# Substitutions in a minibinder against an Acetobacter DUF3293 protein

The target was a DUF3293 domain-containing protein from Acetobacter.

Target sequence: MGRVRVLSPALFRAYCLTAYRAGALDVRVGRRARNVTERGDIVFLSACNPGGRRYPDRWNGRMMERLSEQLRRYDYIAGEGRLGRWAESLVAARMPLAKSLCLARLFRQNGVVLVRRDQIARLILLR

Starting binder sequence: NRDEFDFALLRLKFRFFEEAERGDPIEAARRFIRRLRALARRHRRDAEALTLVRVHIRAARRRIRAVRALRRRRR

Predicted starting complex, target first:
């Protein structure tokens, strides 16, 4: 069987139902972010579970450490994406969208979530 | 007007994945690209909207290539 995987409709719907939480932030795709008082882009970004496949916790931990090394020049806080019992580690970072997309590609992620004051949260797809 | 673009883009993504699930994912992606172009025309003065549309068109093209590659492996 081929090992080329595409983002499934079920996984896309799961991203849209996921609660993205970090510090005071609690956002969902398509809803306005609460507690965003400062201007500028906030991006939710993970290095966990590339391609939407589940990986062991230790592996995901190492990937998140590598992501943190790439983020050392940016303000970021640790958080999680949660849907029911499922949770995935992520960060909320103050950084340009274009840079976040480069990092998401490096870590083989399906997308990022862009948050701005007074706007709905957006899932930006890479594939 | 900003809300209008954001909700329209989100609706197009839901429609794309729904159509891809029920039918041919390549045809669903082609319809998605056409609808994204129409959305871009409605928001042609919004540079960020155009950027987001282009990102999503590229993603849809990658998906078409991925589906074609998968189909070649099955045959």
């Amino acid at each position: 069987m081929g090992r080329v995987r595409v983002l499934s409709p079920a996984l896309f719907r799961a991203y849209c139902l996921t609660a993205y939480r970090a510090g005071a932030l609690d956002v969902r795709v398509g809803r306005r972010a609460r507690n965003v008082t400062e201007r500028g882009d906030i991006v939710f970004l993970s290095a966990c579970n590339p391609g939407g496949r589940r990986y062991p916790d230790r592996w995901n931990g190492r990937m998140m450490e590598r992501l943190s090394e790439q983020l050392r020049r940016y303000d970021y806080i640790a958080g999680e994406g949660r849907l029911g019992r499922w949770a995935e580690s992520l960060v909320a970072a103050r950084m340009p969208l274009a840079k976040s997309l480069c990092l998401a590609r490096l870590f083989r992620q399906n997308g990022v979530v862009l948050v701005r004051r007074d706007q709905i949260a957006r899932l930006i797809l890479l594939r | 007007n900003r809300d209008e673009f954001d909700f329209a883009l989100l609706r197009l993504k839901f429609r794309f994945f729904e159509e891809a699930e029920r039918g041919d994912p390549i045809e669903a992606a082609r319809r998605f690209i056409r609808r994204l172009r129409a959305l871009a025309r409605r928001h042609r003065r919004d540079a960020e909207a155009l950027t987001l549309v282009r990102v999503h068109i590229r993603a849809a093209r990658r998906r078409i290539r991925a589906v074609r590659a998968l189909r070649r492996r099955r045959r």

All structures and binding effects described here came from computation, not measurement.

1. Substitution set E18D+R63Y was predicted to fall far short of the parent (the best design so far, here the starting binder). Binder Glu18, in helix 1, had no stable target contact, whereas Arg63, in helix 3, lay against target Val6 and Leu7 and hydrogen-bonded to the Leu7 backbone. The mutant could not be placed reliably on the target, and neither substitution could be singled out.

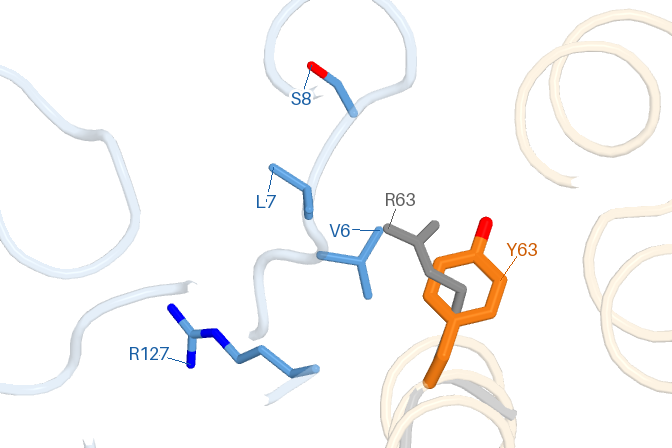
R63Y overlaid on the parent's pose near target Val6, Leu7, Ser8 and Arg127, with the old side chain gray, the new one orange and target residues blue. Throughout, dashed lines are the polar contacts of just the one model drawn; the discussion ignores those that don't recur across predictions.

2. With E21W+A59W, predicted binding came out much weaker than for the parent. Binder Glu21 had touched target Pro9 and formed a salt bridge with target Arg13, while binder Ala59 sat against target Leu126 and Arg127. No dependable binding mode emerged. Losing the charge pair, crowding an alanine's space with tryptophan, or both may have been responsible.

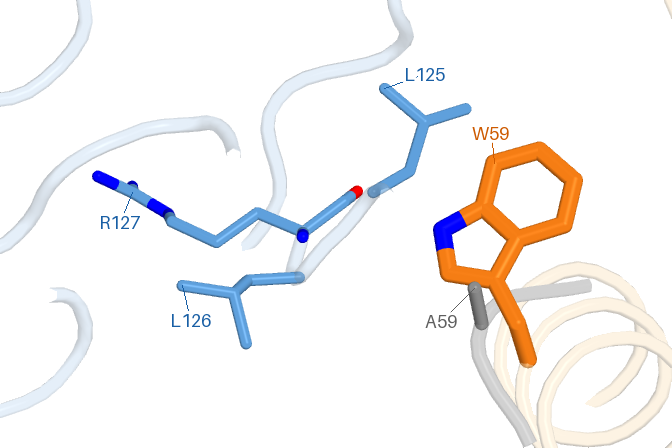
A59W beside target Leu125, Leu126 and Arg127.

3. The E27A+R63Y+A66G mutant's computed affinity was far lower than the parent's. Binder Glu27, in helix 2, had made no lasting contact, and Ala66 only grazed target Val4 and Val6. Glycine may have loosened helix 3 just as binder Arg63 and its hydrogen bond were removed, but the modelled complex was too uncertain to tell.

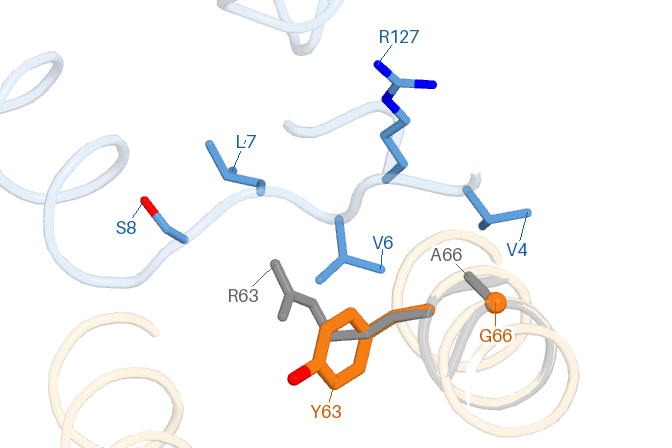
R63Y and A66G overlaid on the parent's pose near target Val4, Val6, Leu7, Ser8 and Arg127.

4. R2T+K13Q was predicted to outperform the parent and was carried forward. Binder Arg2, in the N-terminal loop, had been close to target Arg116 and Arg122; Thr2 instead rested on target Gln119. Binder Gln13 kept lysine's contact with target Phe12 and its hydrogen bond to the Leu123 backbone, but not its contact with Leu125. Binder Leu10 reached target Val29, while binder Leu52 and His56 drew back from target Arg122 and Leu125, respectively. Less positive charge facing an arginine-rich surface plausibly helped, although neither substitution was tested alone.

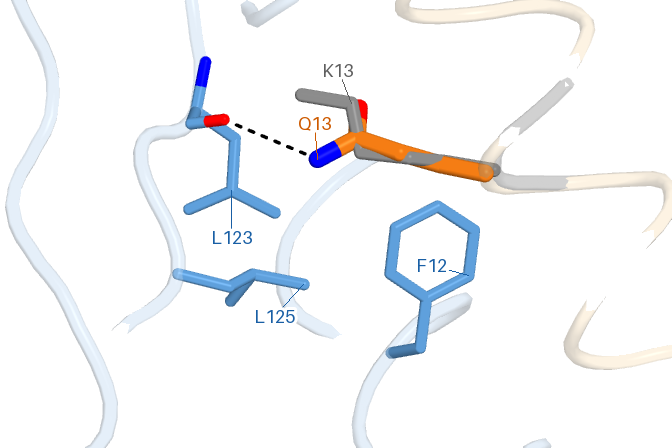
K13Q with target Phe12, Leu123 and Leu125.

5. With Q13K+L52I+R63Y, modelled binding came out far weaker than for the parent. The set restored a positive charge at binder position 13, altered Leu52, which only skimmed target Leu97, Arg122 and Ile124, and removed binder Arg63, still hydrogen-bonded to target Leu7. Without a credible structure of the complex, the cause remained unresolved.

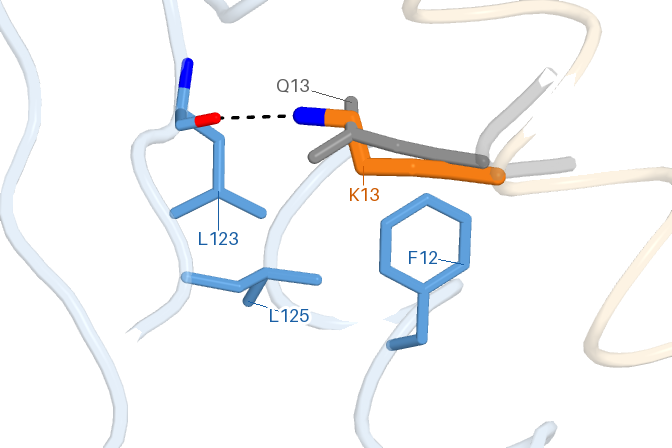
Q13K with target Phe12, Leu123 and Leu125.

6. The D6A+H56W mutant's expected affinity was much lower than the parent's. Binder Asp6 had formed a salt bridge with target Arg122, and binder His56 had lain on target Ile124 while hydrogen-bonding to the Leu125 backbone. Tryptophan may have been too large for this site along a target strand, although the mutant's placement was too doubtful to confirm it.

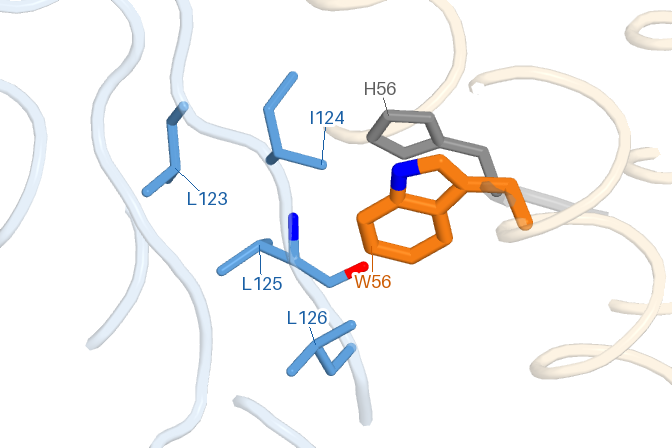
H56W alongside target Leu123, Ile124, Leu125 and Leu126.

7. A69Y outperformed the parent in the predictions and replaced it. Binder Ala69, late in helix 3, had scarcely reached target Val4, whereas Tyr69 packed against it, probably covering more of its nonpolar surface. Binder His56 also regained its packing against target Leu125. The gain came despite binder Glu48 approaching the like-charged target Asp41.

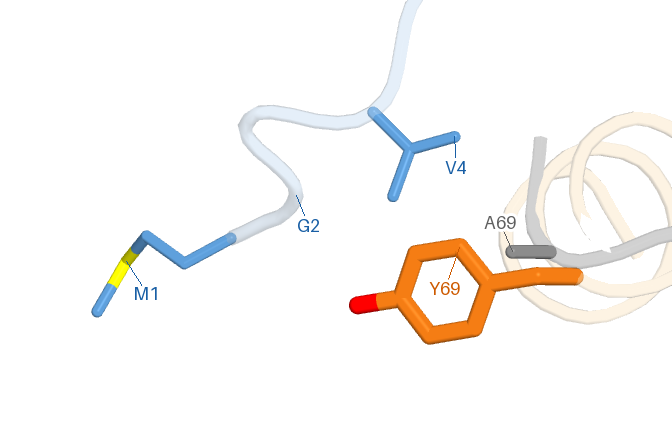
A69Y near target Met1, Gly2 and Val4.

8. With V55S, computed binding came out much weaker than for the parent. Binder Val55, in helix 3, had lightly touched target Leu101, Ile124, Leu125 and Leu126. Ser55 held no persistent contact, and neighbouring His56 lost its packing against target Leu125. A small polar side chain probably suited this hydrophobic patch poorly, even though valine's contacts had been faint.

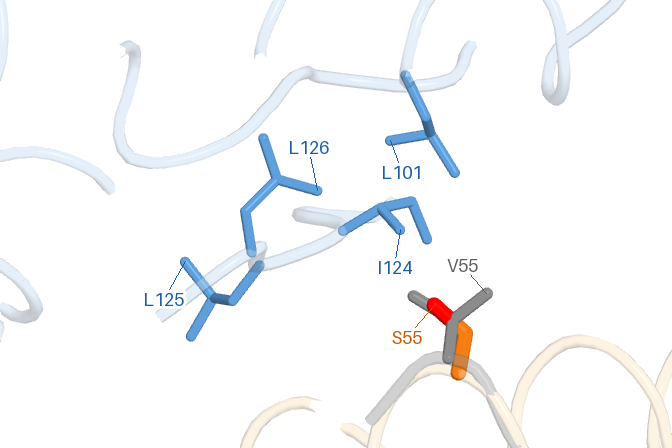
V55S facing target Leu101, Ile124, Leu125 and Leu126.

9. The D6A mutant's predicted affinity was higher than the parent's, and it became the new parent. Binder Ala6, in helix 1, gave up the salt bridge but still lay against target Ile120 and Arg122. Binder Asp3 gained contact with target Gln119 and a hydrogen bond to the Ile120 backbone, suggesting that the smaller residue let the helix settle closer. The result also pointed to H56W as the likelier liability in mutant 6.

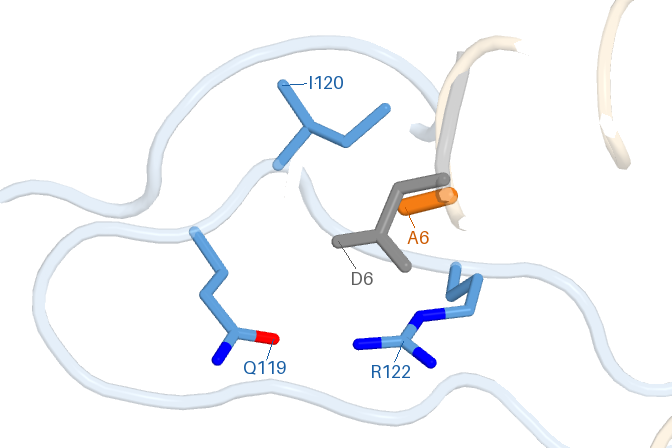
D6A next to target Gln119, Ile120 and Arg122.

10. Substitution set V55I+R63Y+V67S was computed to outperform the parent and was kept. In helix 3, Ile55 packed against target Leu101, which valine had only brushed, and binder Tyr63 packed against target Val6. Binder Ser67, like the valine before it, hardly met target Val6, and binder Gln13 gained contact with target Leu125. Fuller hydrophobic packing was a plausible cause, but no substitution was isolated. Binder Arg63 had already lost its backbone hydrogen bond in this parent, which, along with the different accompanying substitutions, may explain why R63Y was tolerated here.

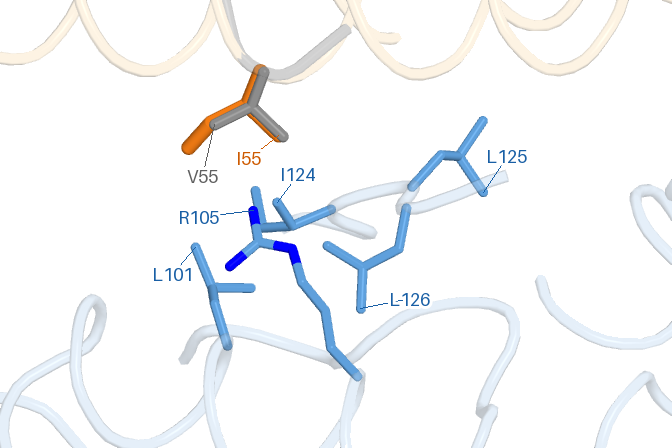
V55I among target Leu101, Arg105, Ile124, Leu125 and Leu126.

11. With R45G, predicted binding came out about equal to that of the parent, which was retained. Neither arginine nor glycine at this binder loop position engaged the target consistently, so there was apparently little to gain or lose.

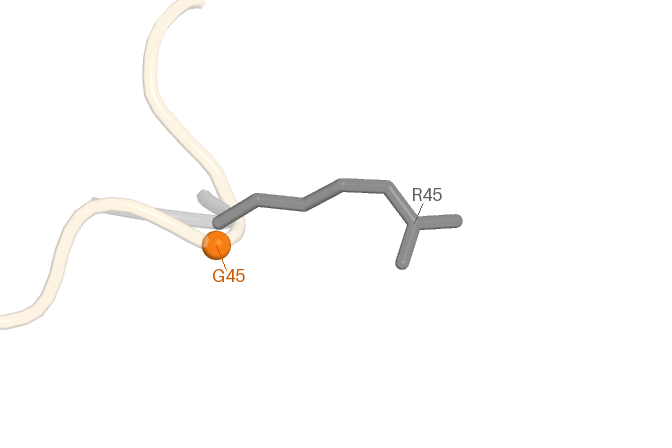
R45G, with no target residue near enough to be drawn.

12. The F7M mutant's modelled affinity was about the same as the parent's, and the substitution was not adopted. Binder Phe7, in helix 1, had rested on target Ile120, and Met7 did likewise. The contact seemed to depend on nonpolar surface more than on an aromatic ring.

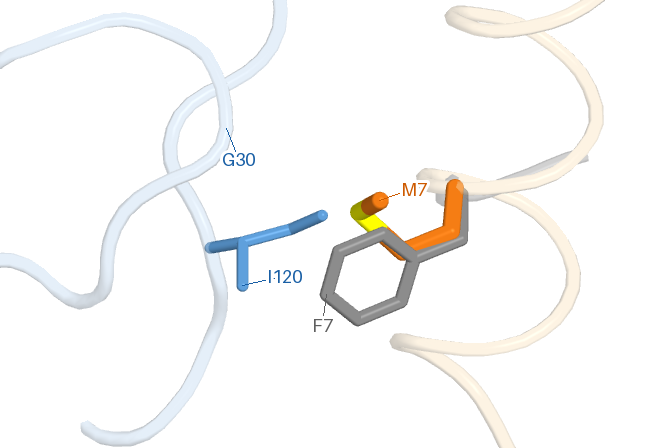
F7M near target Gly30 and Ile120.

13. A66W was predicted to underperform the parent. Binder Trp66 packed against target Val4, where alanine had only grazed Val4, Arg5 and Val6. However, binder Asp3 and Gln13 lost their packing against target Ile120 and Leu125, respectively, and binder Arg62 exchanged one like-charged neighbour, target Arg105, for another, Arg127. The bulky ring may have shifted the binder, gaining a local contact at the expense of distant ones.

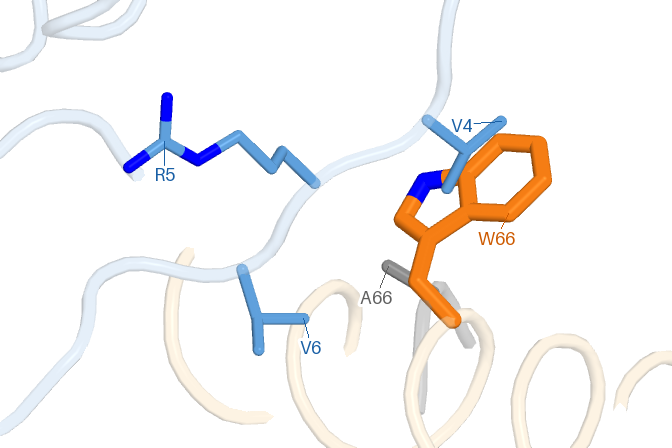
A66W beside target Val4, Arg5 and Val6.

14. With F7Y, computed binding came out roughly level with the parent, which stayed in place. Binder Tyr7 preserved the contact with target Ile120, and its hydroxyl added no evident interaction. Together with F7M, this suggested a position tolerant of several large, mostly nonpolar side chains.

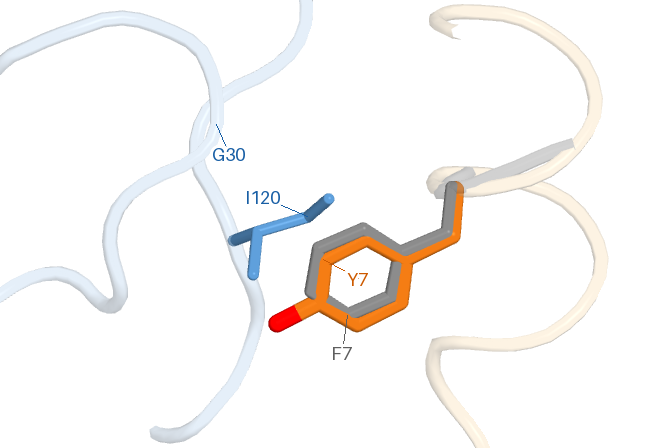
F7Y near target Gly30 and Ile120.

15. The F17Y+E48D mutant's expected affinity was lower than the parent's. Binder Tyr17 kept phenylalanine's contacts with target Leu7, Pro9, Phe12 and Leu125 but lost Ser8, and the shorter binder Asp48 no longer formed a salt bridge with target Arg116. Packing of binder Asp3 against target Ile120 and of binder Gln13 against target Leu125 also disappeared. Either a hydroxyl in a largely nonpolar site or the acid's reduced reach could have accounted for the decline.

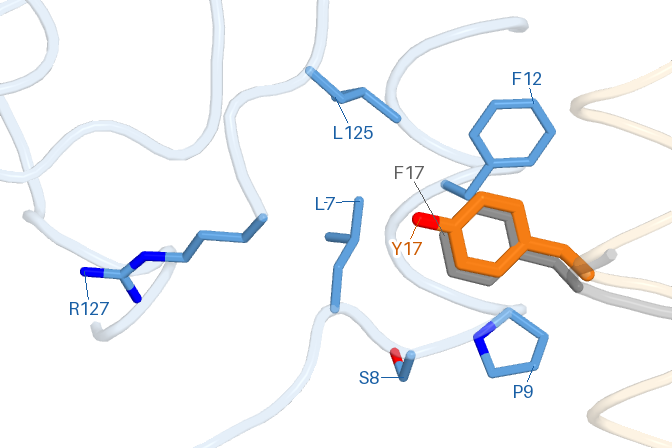
F17Y among target Leu7, Ser8, Pro9, Phe12, Leu125 and Arg127.

16. D3L underperformed the parent by a wide margin in the predictions. Binder Asp3, at the start of helix 1, had formed a salt bridge with target Arg32, touched Gln119 and Ile120, and hydrogen-bonded to the Ile120 backbone. A leucine side chain offers neither charge nor hydrogen bonding, which may be why no convincing bound arrangement was found.

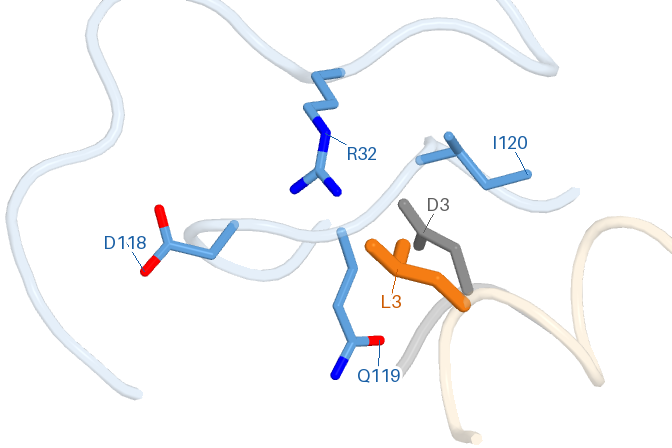
D3L overlaid on the parent's pose near target Arg32, Asp118, Gln119 and Ile120.

17. With Q13L+L70A, predicted binding came out far weaker than for the parent. Binder Leu13 still touched target Phe12 and Leu125 but lacked the hydrogen bond to the Leu123 backbone, and binder Ala70 lost leucine's contact with target Val4. Binder Asp3, His56 and Ala59 also stopped packing against target Ile120, Leu125 and Leu126, respectively. Both contacting helices appeared to loosen, although each substitution's share was unknown.

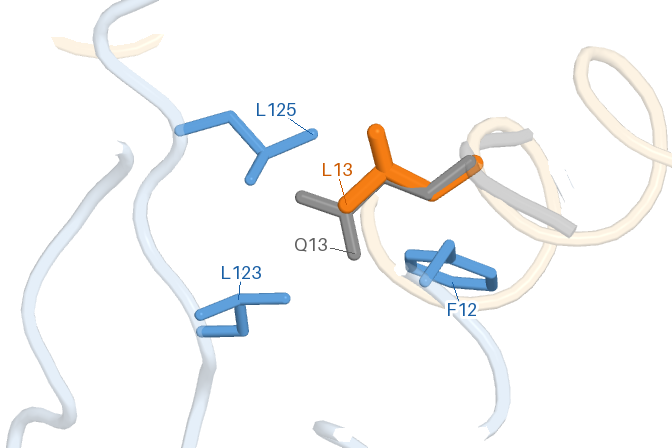
Q13L with target Phe12, Leu123 and Leu125.

The best design overall was mutant 10, which carried R2T+D6A+K13Q+V55I+R63Y+V67S+A69Y. It was predicted to bind far better than the starting binder, and its interface was modelled with confidence.

Final binder sequence: NTDEFAFALLRLQFRFFEEAERGDPIEAARRFIRRLRALARRHRRDAEALTLVRIHIRAARRYIRASRYLRRRRR

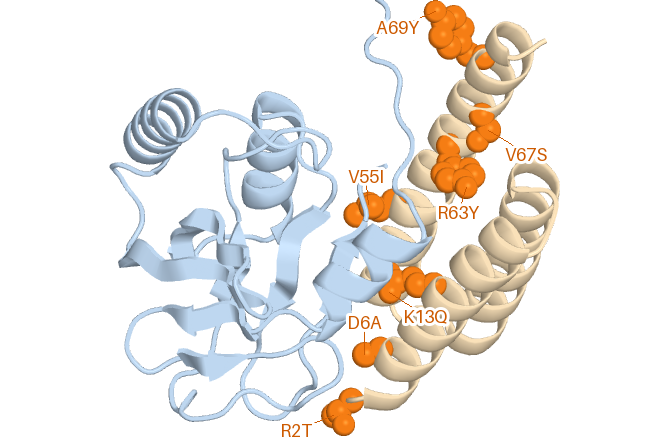
The final complex, with the target pale blue, the binder pale orange and side chains that differ from the start as orange spheres.

The predictions favored a binder whose helices 1 and 3 combined nonpolar packing with hydrogen bonds to the target backbone. Binder Asp3, Gln13, His56 and Arg62 supplied those bonds, to target Ile120, Leu123, Leu125 and Leu126, respectively. Acidic residues at binder positions 3, 21 and 48 paired with target Arg32, Arg13 and Arg116. The preferred packing placed binder Phe14 and Phe17 around target Phe12, binder Ile55 on target Leu101, and binder Tyr63, Tyr69 and Leu70 along target Val6 and Val4. Alanine suited binder positions 6, 59 and 66, while position 7 accepted phenylalanine, methionine or tyrosine.

The predictions disfavored leucine at binder position 3, serine at 55 and tryptophan at 66. Less directly, because the substitutions came in combination, they argued against positive charge at positions 2 and 13, tryptophan at 21, 56 or 59, loss of hydrogen bonding at 13, tyrosine at 17, and shorter side chains at 48 or 70. Tyrosine at 63 depended on context, appearing in an improved design only after the arginine there had stopped hydrogen-bonding to the target.